A binder for this site on a bacterial sulfite oxidase-like oxidoreductase faces a mixed chemical problem. Aromatic and aliphatic side chains, which gain from being buried, lie among hydroxyls, charges and loop backbone, which need new hydrogen-bond partners if they lose water. A small helical protein, here 77 residues long, has to accommodate both kinds of group at once.

Target sequence: MKKLVSKDVLRENRLPPGQRGVEELPVLDLGKAEEIKKETWTLEISGLVENPVKISFKDLLALPQSQLKADIHCVTTWSKLDTYWEGVQTAELIKLAKPLSSAAFVLAWSEDGYSTALPLADFSKEDSLTAHKYAGEDLPHRYGGPVRLLVPSLYFWKSAKWLKKLEFLEKDRKGYWEERGYHAHGDPWTEERYGT

Starting binder sequence: QPLTRRERKRRLANELMLLFMRIFEFREKLDKEAGDSFFAVVKTDPNEAAEIVREYIEDNGLEQYLDELDEMVERYQ

Structure prediction before any mutation:
């Protein structure tokens, strides 16, 4: 199993501008939502790709697995250092779907209708995962289980929970928060919180 | 250094946007009506936006956020 360490973990100062460290990944304690069962979970990959696919949780587990140590930065000013994830690098999904040379952006869709867009360059980074474990356990529903996107290089809203679909696009198509004035890119180190 | 009125409004608007994102991000379902109402006014009338957030908090049993909301509104008066 490949062991990865995100670049932010290796920085001398690991807190981006305007961030404070927290001891635990924050969770709002809401009542139990309808959970997505592993047995019925699927991921669709479509758009500007040679090989559109729809994979099951079993198919995801059959792909090369990676363990990742990463720091998580939320636009709402908290950072959780030293988080541990397991999943499939997005690069493995790219090998399956074979995006066309015109693909430059990815729009991620969640089961609840949430969406977020990001550059393909950030999506394809070595430390970007489709994660199904957190801290050695199955990813809980409240953290986006059974599978979430994880893009540690960008603010956490780009790491779509309850991942359902990845759509490869030529041009940026704004997702939920981007349409509402949040930054199209979301780089914590240049403090990209809001649109231009 | 004291903030201008315009800067106080801008900072309140930004803090309200982050609070709303925290509350809304952790909800189980998107609440389009509350979101549309909030974002329609947050930059131009952040005090009205704060009242929209208060009503949302109270209507949804999220009273743990009221102290934070009140503190941020007071901070930028």

All structures and effects on binding described here come from computation, and none from experiment. Each mutant is built on, and compared with, the best design so far, called the reference.

S37->R in binder helix 2 and E58->R in helix 3 are together expected to help greatly. The starting design has no reliable placement on the target, whereas this mutant has one. Yet neither arginine keeps a steady contact with the target, so contacts do not explain the gain, and neither change can be credited alone. Both are carried forward in the new reference.

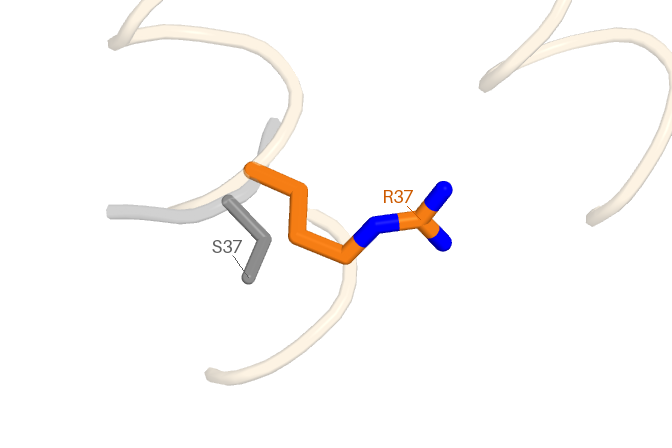
S37->R is shown with the old side chain in gray and the new in orange; target residues, blue in close-ups, are too distant to appear here. Only one of the repeated predictions is pictured each time, with dashes for its possible hydrogen bonds; the text follows the consensus of the predictions, so the two can differ.

F24->I in helix 1, paired with E28->R in the following loop, is expected to hurt badly. In the reference, F24 rests against target L28, while E28 only grazes target V27 and L28. The mutant can no longer be placed with confidence. Trading a ring for a branched side chain or reversing the loop residue's charge could each be responsible.

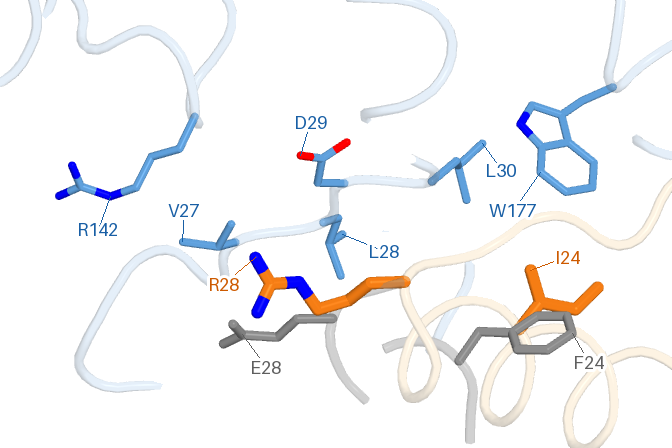
F24->I and E28->R are shown with target V27, L28, D29, L30, R142 and W177.

Combining N14->F and L18->Y, both in helix 1, is expected to hurt severely. N14 lies against target Y194 and makes a backbone hydrogen bond to it, and L18 covers target T76 and T77. With aromatic rings at both positions, no dependable binding arrangement emerges. This part of the interface may lack room for so much added bulk.

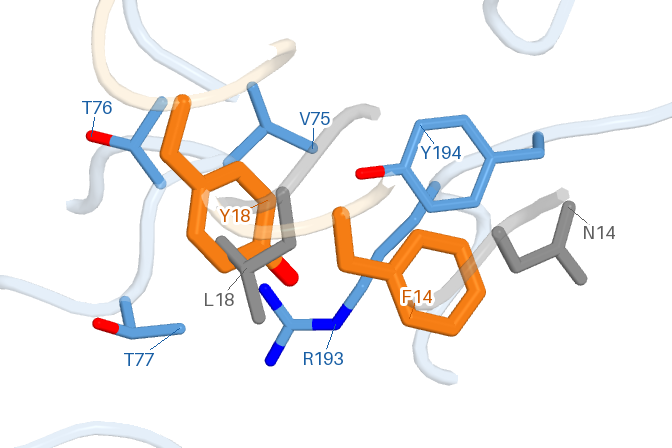
N14->F and L18->Y appear beside target V75, T76, T77, R193 and Y194.

The loop change L30->Y is expected to hurt a great deal. Binder L30 sits against target W177, but the tyrosine meets target K32 instead, and the binder shifts. New contacts form along helix 1, while E25 loses its hydrogen bond to target T76 and F24 leaves target L28. The long, hydroxyl-tipped ring probably cannot fit where the leucine does.

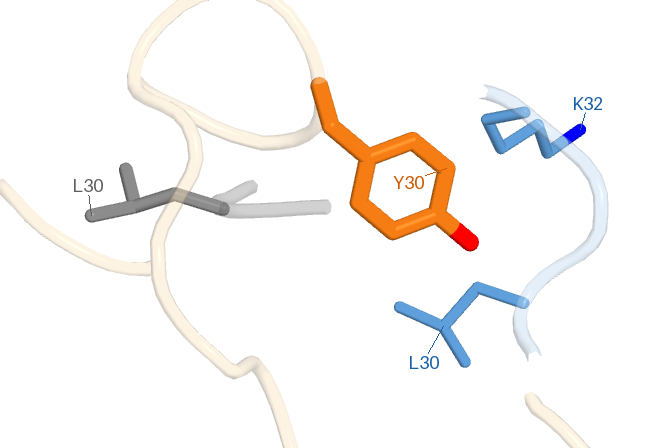
L30->Y is shown near target L30 and K32, with the old binder laid onto the new pose.

N14->H with L18->A, in helix 1, is expected to hurt. The histidine stays against target Y194 and hydrogen-bonds to the backbone of target G195, in place of the bond to Y194. Alanine gives up the leucine's packing on target T76 and T77 and only brushes Y194. Binder F24 and F39 also lose contact with target L28 and Y182, respectively. Thinner nonpolar packing is a plausible cause, though the two changes are not separated.

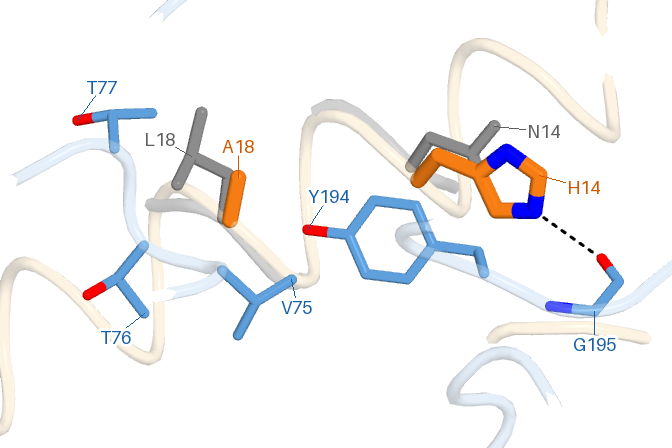
N14->H and L18->A are drawn with target V75, T76, T77, Y194 and G195.

On its own, R22->L in helix 1 is expected to hurt greatly. The arginine hardly reaches target T76, whereas the leucine settles against it. The binder shifts, however, and loses both the E25 hydrogen bond to that threonine and the L18 contact with target T77. A new hydrophobic patch may draw the helix into a competing position, so a closer local contact need not improve the whole interface.

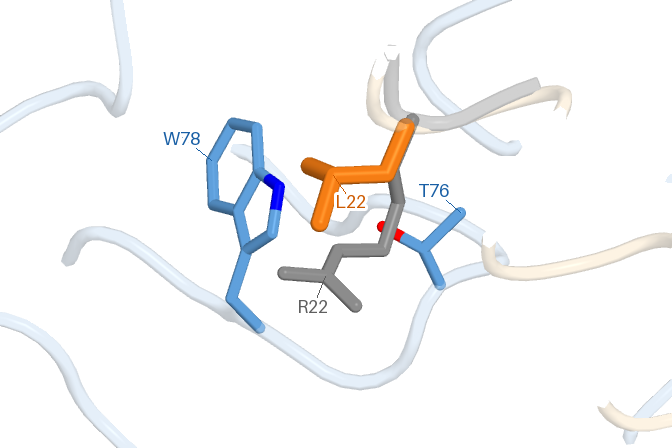
R22->L is shown with target T76 and W78, the old binder superimposed on the new pose.

E25->Q, near the end of helix 1, is expected to hurt severely. The glutamate hydrogen-bonds to target T76 and W78 and packs against target L28 and T76. In the shifted mutant, glutamine only skims target C74 and K161, and binder L30 leaves target W177. A carboxylate can accept hydrogen bonds from a hydroxyl and an indole NH together. The amide is similar in size but uncharged, with one acceptor turned into a donor, which probably suits this pair less well.

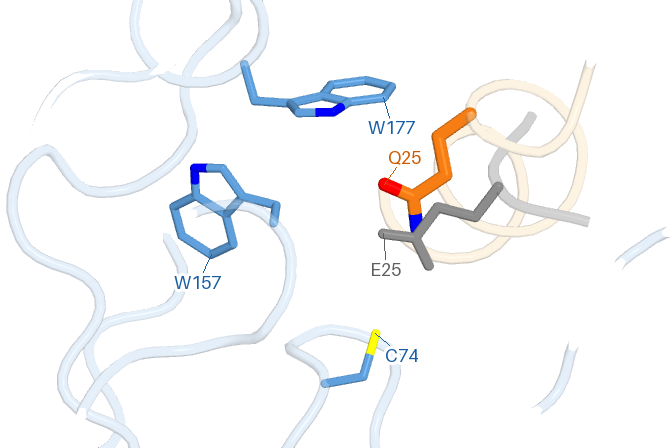
E25->Q appears with target C74, W157 and W177, the old binder overlaid on the new pose.

Making F24->I and E25->F together in helix 1 is expected to hurt badly. Both new side chains gather on target W177 as the binder shifts, and binder L30 loses its place there. Gone too are the F24 contact with target L28 and the glutamate's bonds to target T76 and W78. Added hydrophobic contact apparently does not repay these losses.

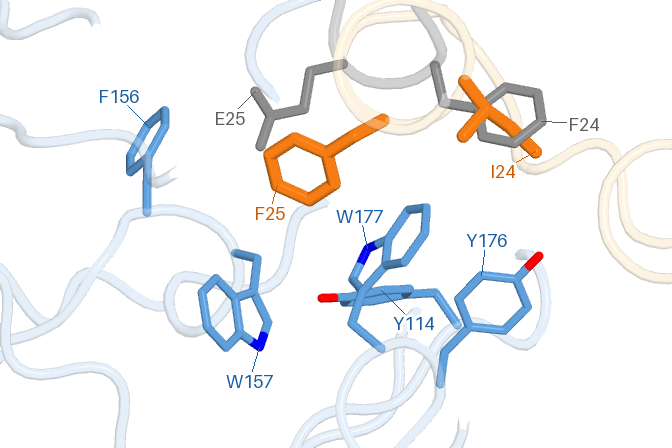
F24->I and E25->F are shown among target Y114, F156, W157, Y176 and W177, with the old binder laid onto the new pose.

The single change E25->S is expected to hurt greatly. Serine makes only a glancing contact with target K161, and the shifted binder loses packing on target L28, T77 and W177. Although serine can hydrogen-bond, it is uncharged and probably too short to bridge target T76 and W78. Taken with the glutamine mutant, this suggests that polarity alone is not enough here.

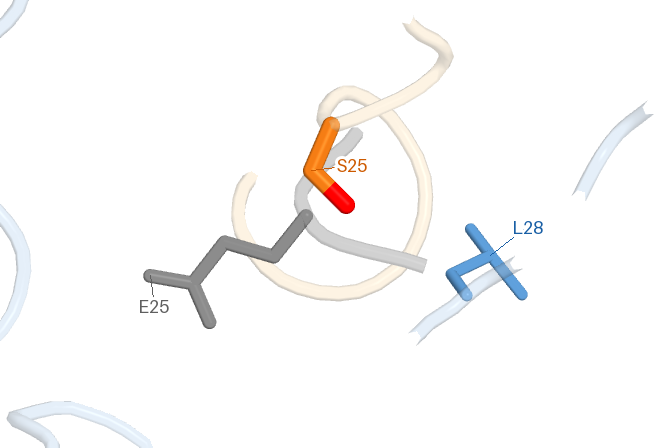
E25->S is drawn near target L28, with the old binder superimposed on the new pose.

In helix 2, K43->S is expected to hurt severely. The lysine has only marginal contact with target G181, G195 and T196, yet the serine mutant has no reliable placement. Such light contacts do not explain so large an effect, although the lost positive charge may matter.

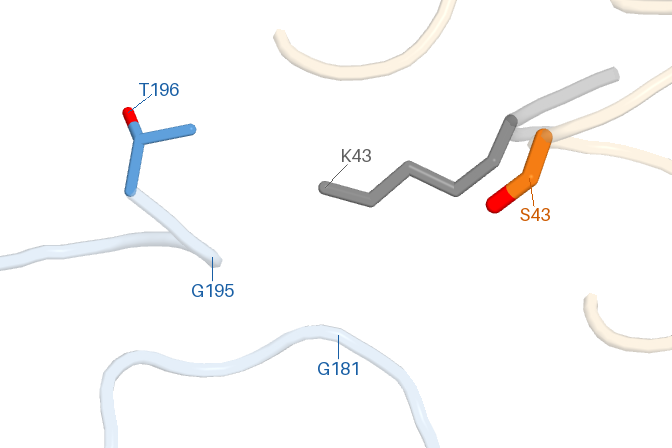
K43->S is shown beside target G181, G195 and T196.

Two tyrosines in helix 1, N14->Y and M21->Y, are expected to hurt a great deal. Y14 still lies against target Y194 but lacks the backbone hydrogen bond. Where M21 rests on target W177, Y21 also reaches target V75, T76, W157 and Y182. The binder shifts, and E25 loses its bond to target T76. The larger ring may wedge the helix out of position, but the change at 14 could equally contribute.

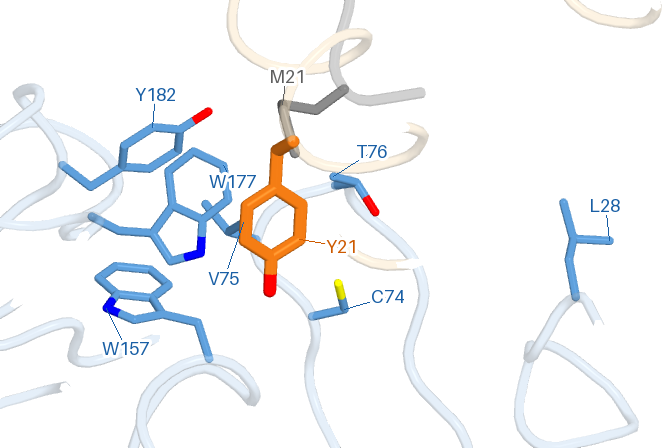
M21->Y is shown with target residues including V75, T76, W157, W177 and Y182.

L18->P together with E25->L, again in helix 1, is expected to hurt badly. The binder adopts a different pose, in which proline only grazes target R20 and T77, and L25 lies against target V75, T76 and Y182. Proline has no backbone NH and tends to distort a helix, while a leucine side chain cannot make the glutamate's hydrogen bonds. Either could undo the original arrangement.

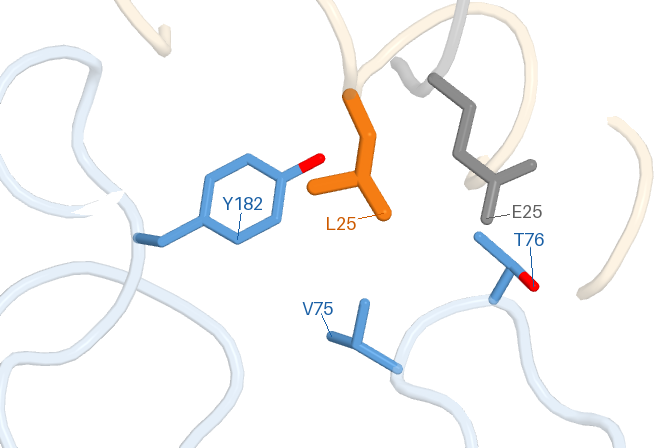
E25->L appears with target V75, T76 and Y182, the old binder overlaid on the new pose.

F24->M, in helix 1, is expected to help. Phenylalanine packs against target L28, whereas methionine touches it only lightly, so the contacts offer no clear reason for the gain. One possibility is that a flexible, unbranched side chain lets the neighboring loop settle more comfortably. M24 is carried forward, and this mutant becomes the reference.

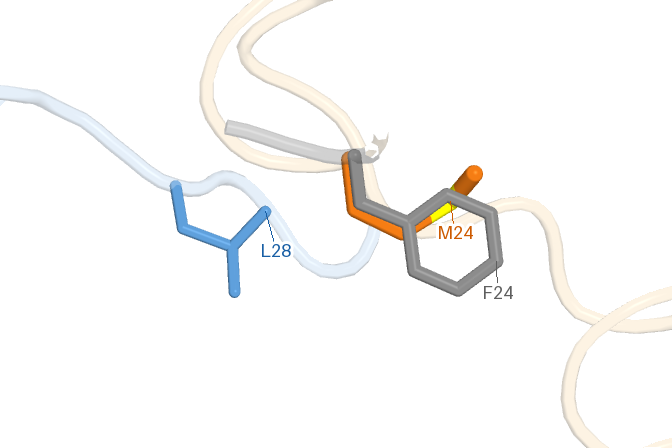
F24->M is shown next to target L28.

M17->R, also in helix 1, is expected to help. Methionine lies against target G181, Y182 and Y194. Arginine keeps the packing on both tyrosines and adds a hydrogen bond to the backbone of target R180. It probably suits this spot because its long stem can lie along aromatic rings while its tip donates to a carbonyl. The reference now includes R17.

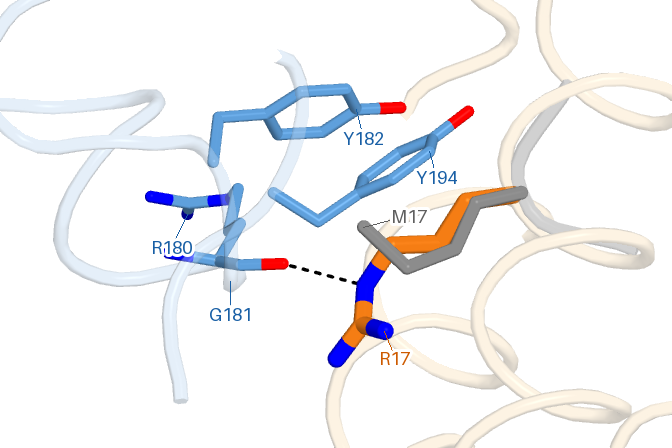
M17->R is drawn with target R180, G181, Y182 and Y194.

In the binder's loop, L30->F is expected to make little difference. In the current reference, the leucine contacts target L30 and W177, and its backbone hydrogen-bonds to that of target D29. Phenylalanine keeps all of this and also reaches target L28, without evident benefit, so leucine stays. A ring is therefore tolerated, and tyrosine's earlier trouble may lie in its hydroxyl, although that mutant had a different reference.

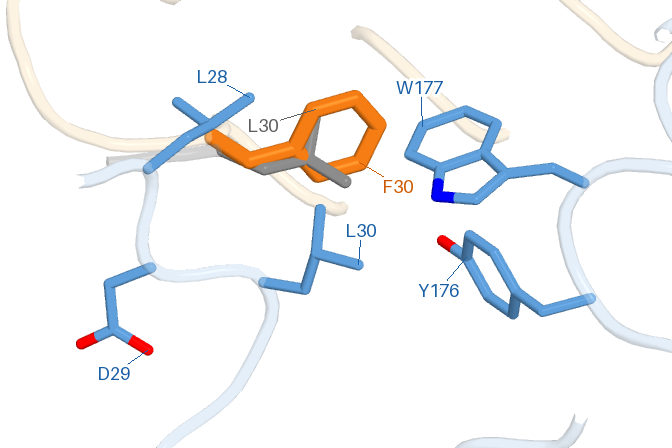
L30->F is shown among target L28, D29, L30, Y176 and W177.

Pairing N14->L with L30->F is expected to hurt greatly. F30 makes the same contacts as it does alone, while L14 stays against target Y194 but loses the backbone hydrogen bond. Nearby, R17 lets go of target R180 and Y182, and L18 leaves target T76. A new salt bridge from binder D36 to target R180 does not make up for this. Since L30->F alone is neutral, N14->L is the likely cause, suggesting that asparagine helps seat this stretch of helix 1.

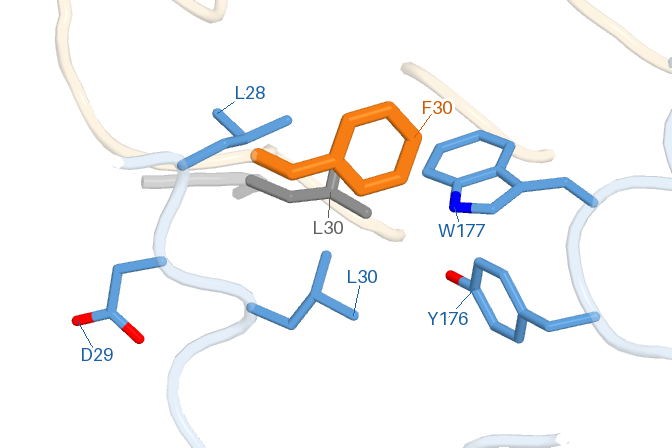
The L30->F change of this pair appears with target L28, D29, L30, Y176 and W177.

E28->Q, in the loop, is expected to leave binding about the same. Either residue makes a backbone-to-backbone hydrogen bond with target D29. That bond does not use the side chain, which may be why removing the charge matters so little. The reference keeps E28.

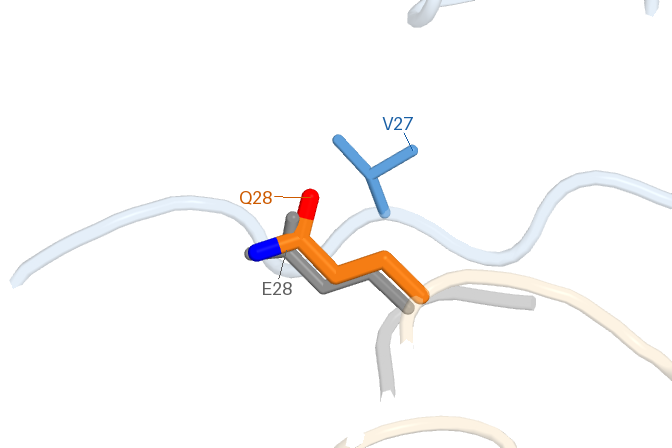
E28->Q is shown near target V27.

E25->Q in helix 1 with L30->I in the loop is expected to hurt. Here glutamine keeps a hydrogen bond to target T76 and packs against target L28, but the bond to target W78 is lost. Isoleucine retains the leucine's contacts and adds packing on target L28 and D29, while binder E28 loses its backbone bond to D29. The result fits the earlier preference for glutamate, though isoleucine may share responsibility.

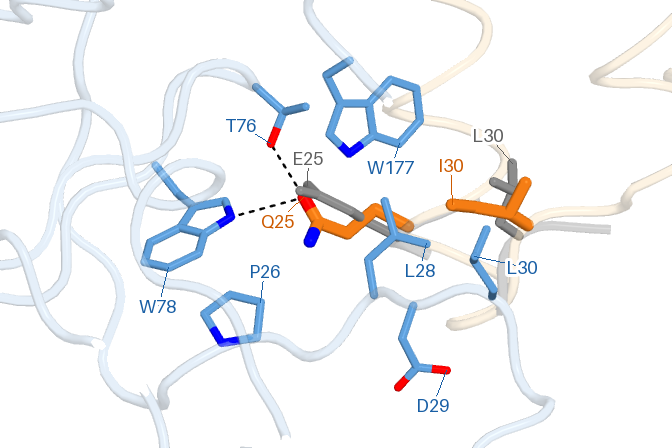
E25->Q and L30->I are drawn with target residues including L28, D29, L30, T76, W78 and W177.

The best design of the series carries M17->R, F24->M, S37->R and E58->R. It has a confidently modelled interface and is predicted to bind far better than the start.

Final binder sequence: QPLTRRERKRRLANELRLLFMRIMEFREKLDKEAGDRFFAVVKTDPNEAAEIVREYIRDNGLEQYLDELDEMVERYQ

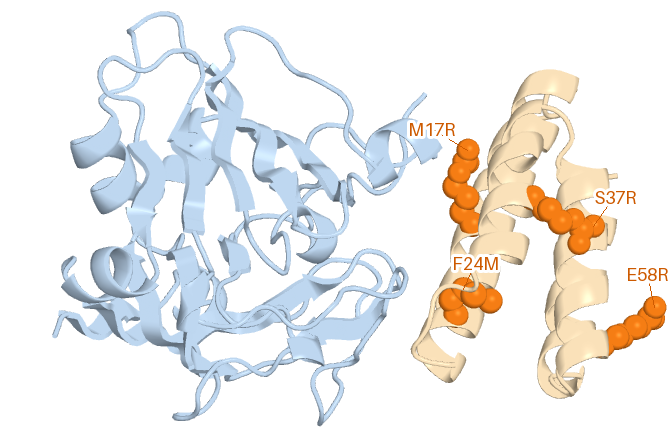
The final complex is shown with the target in pale blue, the binder in pale orange and the side chains that differ from the start as orange spheres.

Against this target, the predictions favor a first helix that alternates hydrogen bonding with moderate hydrophobic packing. The polar positions are asparagine at 14 against target Y194, arginine at 17 along target Y182 and Y194 and reaching the R180 backbone, and glutamate at 25 bridging target T76 and W78. Between them, leucine at 18 covers target T76 and T77, and methionine at 21 meets target W177. That tryptophan also takes leucine or phenylalanine at binder position 30, along with F39 from helix 2, while the loop backbone at 28 and 30 pairs with target D29.

Away from these main contacts, the predictions favor methionine at 24 and keeping R22, K43 and the R37 and R58 pair, for reasons the contacts leave largely open. They disfavor replacing E25, even with glutamine, and putting tyrosine at 30 or leucine at 22. Judging from paired changes, large hydrophobic residues at 14 and departures from leucine at 18 are also best avoided. Extra packing is not expected to pay when it moves helix 1 away from its hydrogen-bond partners.